Q: What is the target?

A: A NIPSNAP family containing protein from an Acidimicrobiia bacterium, possibly just one domain of it. The binder is a nanobody. All structures and binding effects here are computed rather than measured, and may be mistaken.

Q: Here is the target: MTAQLRIYDIEEGKLEEFARLVSDHVIPPRLQYGFEIVGTWTIPANNQYCWIVSYEGPLSWEEAVERYYNSPERRNIAFDPDKYITKADLRQLEPI

And the starting nanobody: QVQLVETGGGLVQPGGSLRLSCAASGFTIVEYYTGWARQVPGKGLEWVSYIDPSGNTYYQDSVKGRFTISRDNAKSTVYLQMNSLKPEDTAVYYCATSATKRIFDGRNASWGQGTQVTVSS

Where do they meet?

A: The site spans target helices, including W61, V65, Y69 and D82, and strands, including R6, K87 and L90. Numbering is sequential along each chain, not by an antibody scheme.

Q: The first trial is Y33M in CDR1. The binder's Y33 hydrogen-bonds to and packs against target D82. Is the variant predicted to bind more weakly than the starting sequence, or more strongly?

A: Much more weakly, by prediction. No reliable pose emerges. Methionine lacks both the ring and the hydroxyl, and either could matter against D82.

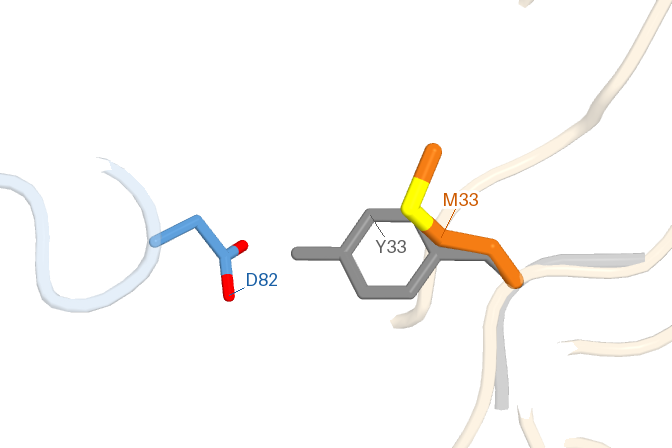
Y33M overlaid on the earlier pose near target D82, with the old side chain gray, the new one orange and target residues blue. Only one of the repeated predictions is pictured each time, with dashes for its possible hydrogen bonds; the text counts only contacts that most of the models share.

Q: In CDR3, K101 forms a salt bridge with target D80 and lies against D82. Is K101H predicted to be the better binder?

A: No, predicted far worse, with no dependable pose. Histidine's mostly uncharged ring may fit poorly here, though this trial cannot separate shape from charge.

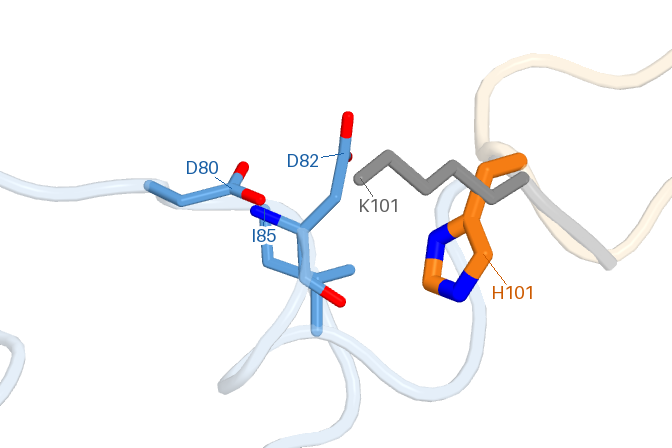
K101H overlaid on the earlier pose near target D80, D82 and I85.

Q: CDR1's Y32 rests on target L90. Is Y32F harmful or helpful to the complex?

A: Very harmful, the prediction says, leaving the nanobody's placement uncertain. Only a hydroxyl is removed, and it has no evident bond to the target, so the contacts don't explain this.

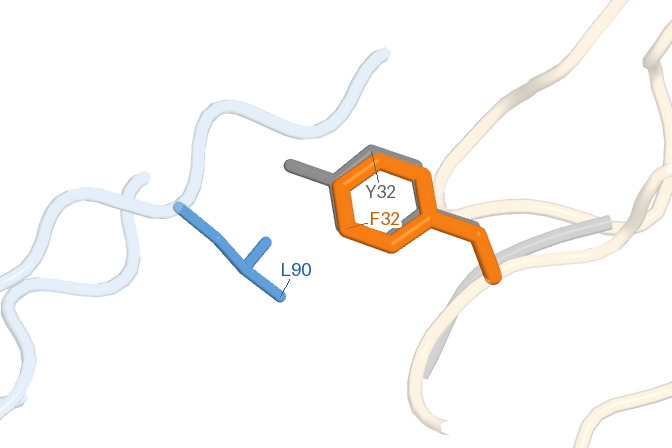
Y32F beside target L90.

Q: V30, also in CDR1, packs against the target helix at V65 and E66. Would V30R be expected to bind more weakly or more strongly?

A: More weakly, as modelled. Arginine gains a salt bridge with E66 and hydrogen bonds to N70 and the Y69 backbone, but approaches the positive R75. Binder E31 loses contact with Y69, while binder S54 loses its bond to Y69 and its packing on R75. Repulsion and disturbed neighbours probably outweigh the gains.

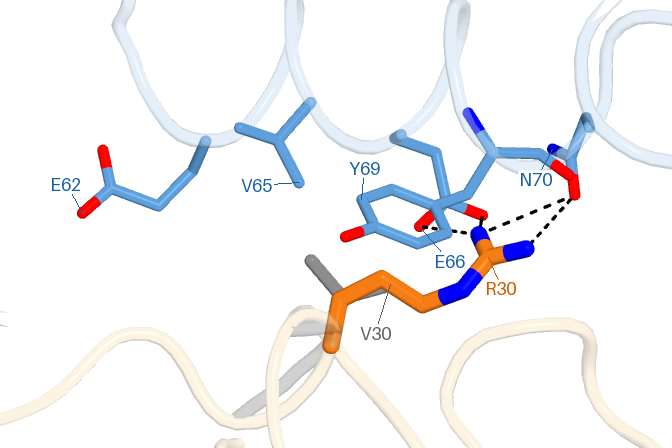
V30R among target E62, V65, E66, Y69 and N70.

Q: CDR2's N56 grazes target R75, and CDR3's R107 has no consistent contact. Is N56Y with R107D predicted to bind better?

A: Yes, predicted better, and this becomes the parent sequence, on which further changes are made. Y56 still only grazes R75, D107 brushes target K87, and binder N108 stops packing on K87. A negative charge may suit that lysine, but neither change can be credited alone.

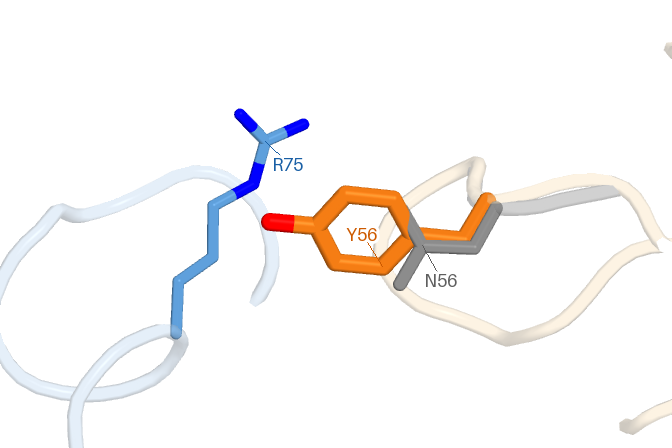
N56Y beside target R75.

Q: R102 in CDR3 makes a salt bridge with target E11 and packs on T86. Is R102S harmful or helpful?

A: Severely harmful in the prediction. Serine keeps no lasting contact, and the nanobody shifts. A long, positive side chain reaching E11 probably helps anchor the loop.

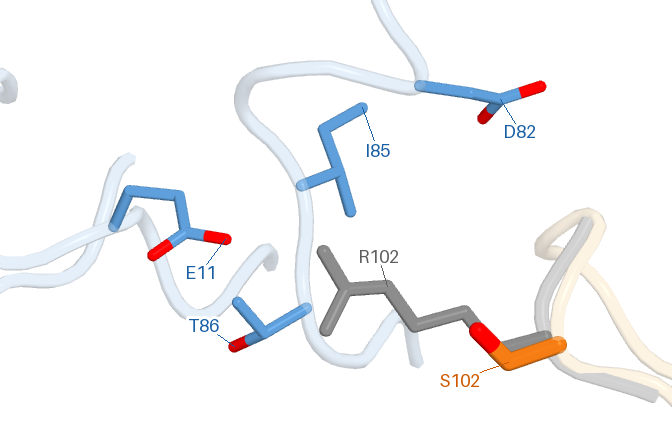
R102S near target E11, D82, I85 and T86.

Q: Is R102Y, replacing that same link to E11 and T86, predicted to bind more weakly than the parent sequence, or more strongly?

A: More weakly, by prediction, though less drastically than with serine. Tyrosine skims target D82, I85 and T86, and binder N108 regains its packing on K87. Bulk apparently cannot replace the salt bridge.

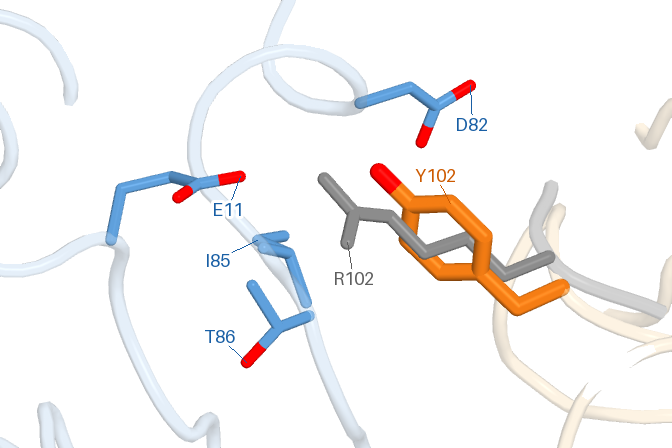
R102Y near target E11, D82, I85 and T86.

Q: Y56 lightly touches target R75, and CDR3's T100 lies against K87 and A88. Is Y56N with T100V predicted to be the better binder?

A: No, predicted worse. N56 grazes R75 and V100 adds contact with I85, but binder R102 no longer packs on T86. Losing either the aromatic ring or the threonine hydroxyl could be responsible.

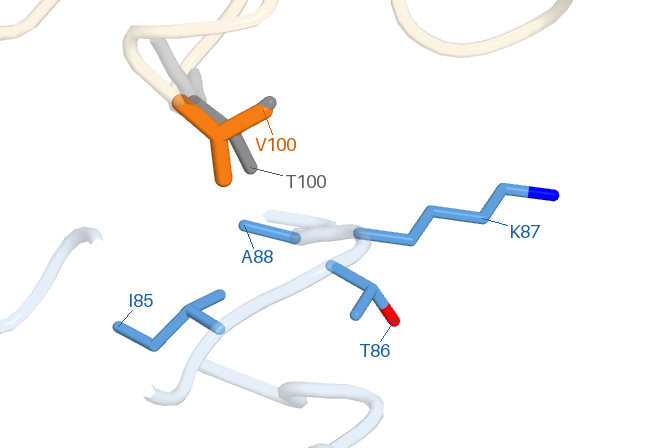
T100V near target I85, T86, K87 and A88.

Q: In CDR3, S98 makes no stable contact, while K101 packs against target D82. Is S98D with K101P harmful or helpful?

A: Predicted to be very harmful, with no trustworthy pose. An added negative charge or a stiffened backbone could upset the loop, and this trial cannot tell which.

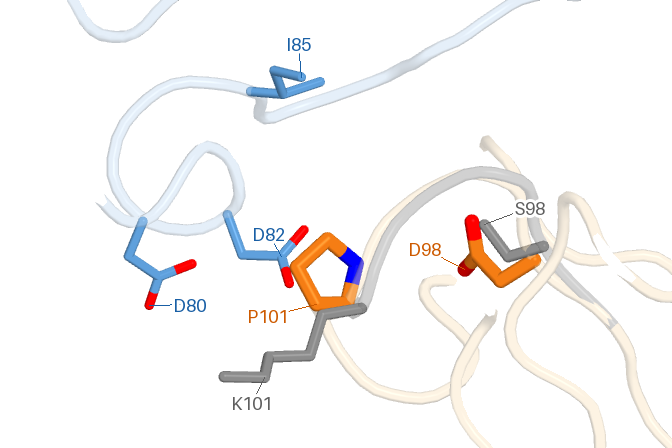
K101P and S98D overlaid on the earlier pose, with target D80, D82 and I85.

Q: CDR1's E31 hydrogen-bonds to target Q4 and W61, forms a salt bridge with R6 and packs on V65. Would E31Y be expected to bind more weakly or more strongly?

A: Far more weakly, by prediction, and no convincing arrangement is found. Glutamate's carboxylate suits this cluster of hydrogen-bond donors, and a bulky, neutral ring probably cannot stand in.

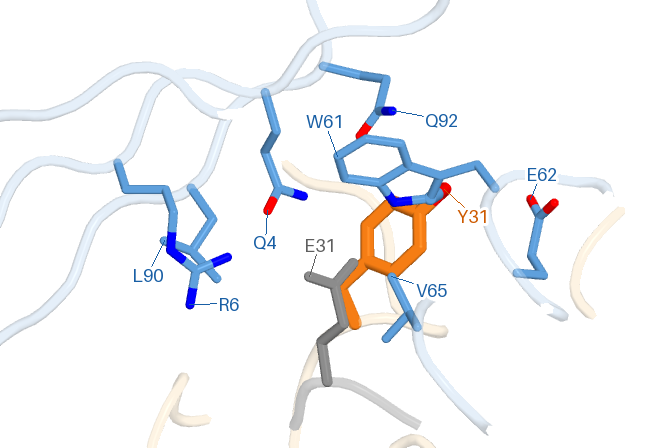
E31Y among target Q4, R6, W61, V65 and their neighbours.

Q: Y56 makes only glancing contact with target R75. Is Y56P predicted to bind better?

A: No, predicted far worse, without a credible pose. So light a contact hardly explains that; proline may instead distort the CDR2 backbone.

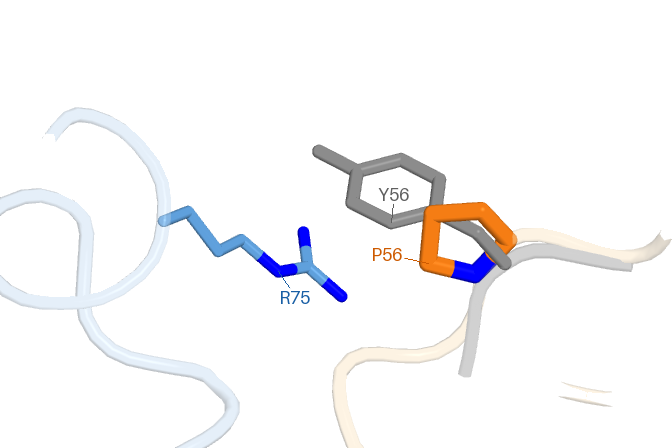
Y56P overlaid on the earlier pose near target R75.

Q: With Y56 grazing target R75, and R102 engaging E11 and T86, is Y56W with R102Y harmful or helpful?

A: Predicted to be harmful, like R102Y alone. W56 still just skims R75, and Y102 packs on T86 without the salt bridge. That loss could suffice, so tryptophan's own effect is unclear.

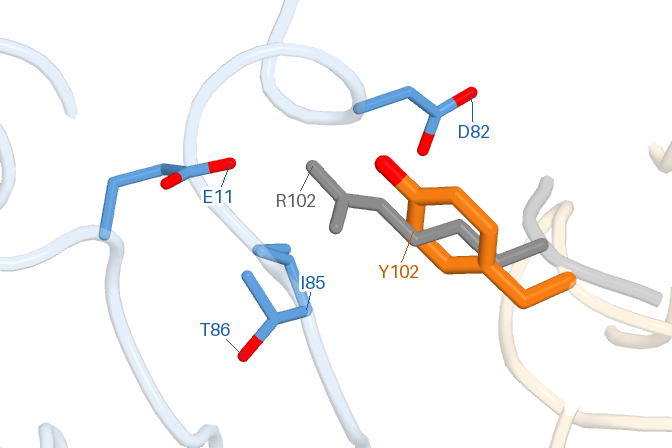
R102Y with target E11, D82, I85 and T86.

Q: CDR1's T28 sits against target E62. Is T28I predicted to bind more weakly or more strongly?

A: More strongly, as modelled, and it joins the parent sequence. Isoleucine packs on W61, E62 and Q92, while binder Y56 settles against R75. The larger nonpolar side chain probably covers the tryptophan better.

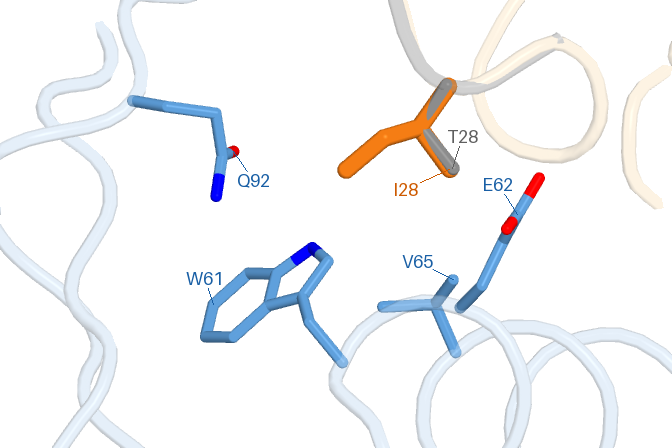
T28I near target W61, E62, V65 and Q92.

Q: V30 still packs on target V65 and E66. Is V30N predicted to be the better binder?

A: No, predicted far worse. Asparagine only brushes E62, V65, E66 and Y69, and the binder's framework N73 loses its packing on E66. Taken with V30R, this suggests a compact, nonpolar side chain fits best.

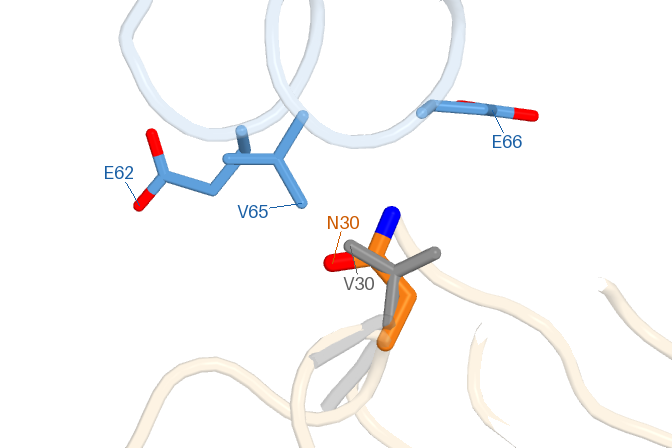
V30N near target E62, V65 and E66.

Q: I28 contacts target W61, E62 and Q92, and T100 contacts K87 and A88. Is I28K with T100P harmful or helpful?

A: Very harmful, by prediction, with the pose left unresolved. Lysine may spoil nonpolar packing, or proline may misalign CDR3 against the target strand; the effects cannot be separated.

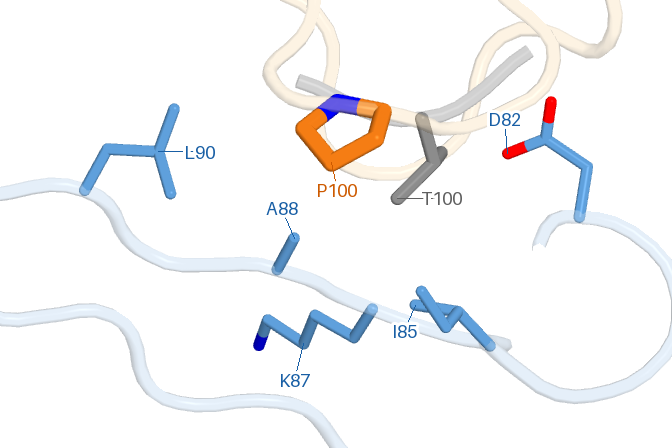
T100P overlaid on the earlier pose near target I85, K87, A88 and L90.

Q: In the parent sequence, K101 forms a salt bridge with target D80 and packs on D82. Would K101P alone be expected to bind more weakly or more strongly?

A: More strongly, by prediction, so it is carried forward. Proline gives up the salt bridge but packs on D82 and I85. Binder Y56 and T100 gain hydrogen bonds to the backbones of R75 and A88 respectively, and D107 forms a salt bridge with K87. Some packing goes: I28 on Q92, Y32 on L90 and T100 on A88.

Proline may hold CDR3 in a favorable shape. Positive charge is evidently dispensable here, so histidine's problem was probably fit. S98D now looks the likelier culprit in the earlier pair, though that parent sequence lacked I28.

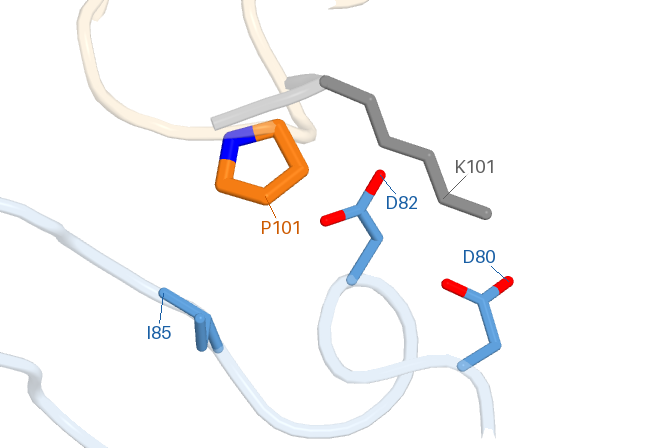
K101P near target D80, D82 and I85.

Q: CDR3's N108 lightly touches target T86 and K87. Is N108S predicted to bind better?

A: No, predicted far worse, with no reliable placement. Those faint contacts don't account for it, although asparagine might support the loop's shape.

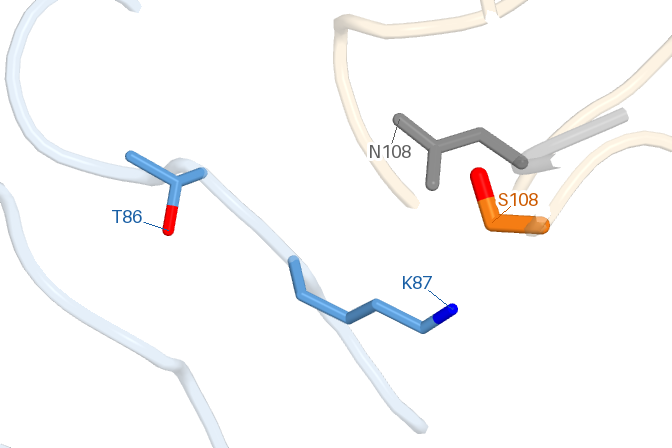
N108S overlaid on the earlier pose near target T86 and K87.

Q: Which design comes out best overall?

A: The one carrying T28I, N56Y, K101P and R107D, predicted to bind far better than the start, with a confidently modelled interface: QVQLVETGGGLVQPGGSLRLSCAASGFIIVEYYTGWARQVPGKGLEWVSYIDPSGYTYYQDSVKGRFTISRDNAKSTVYLQMNSLKPEDTAVYYCATSATPRIFDGDNASWGQGTQVTVSS

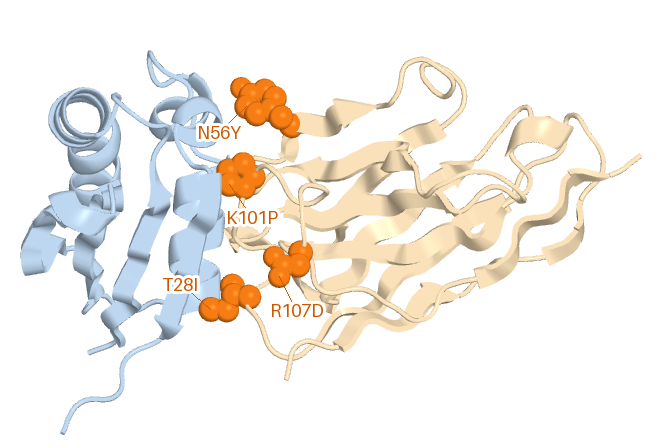
The final complex, with the target pale blue, the binder pale orange and changed side chains as orange spheres.

Q: What does this target want from a binder?

A: In CDR1, the predictions favor nonpolar I28 against target W61, compact V30 against V65 and E66, and acidic E31 engaging Q4, R6 and W61. They favor tyrosine at 33, bonding to D82, and at 32, for less clear reasons.

In CDR3, they favor rigid P101 against D82 and I85, and long, positive R102 reaching E11. N108 is best kept. Binder Y56 against R75 and acidic D107 beside K87 also look suitable, though they arrived together, and T100 bonding to the A88 backbone was never changed alone.

The predictions disfavor arginine or asparagine at 30, losing the charge at 31 or 102, histidine at 101, proline at 56 and probably aspartate at 98. Extra contacts appear to help only when the rest of the interface stays well seated.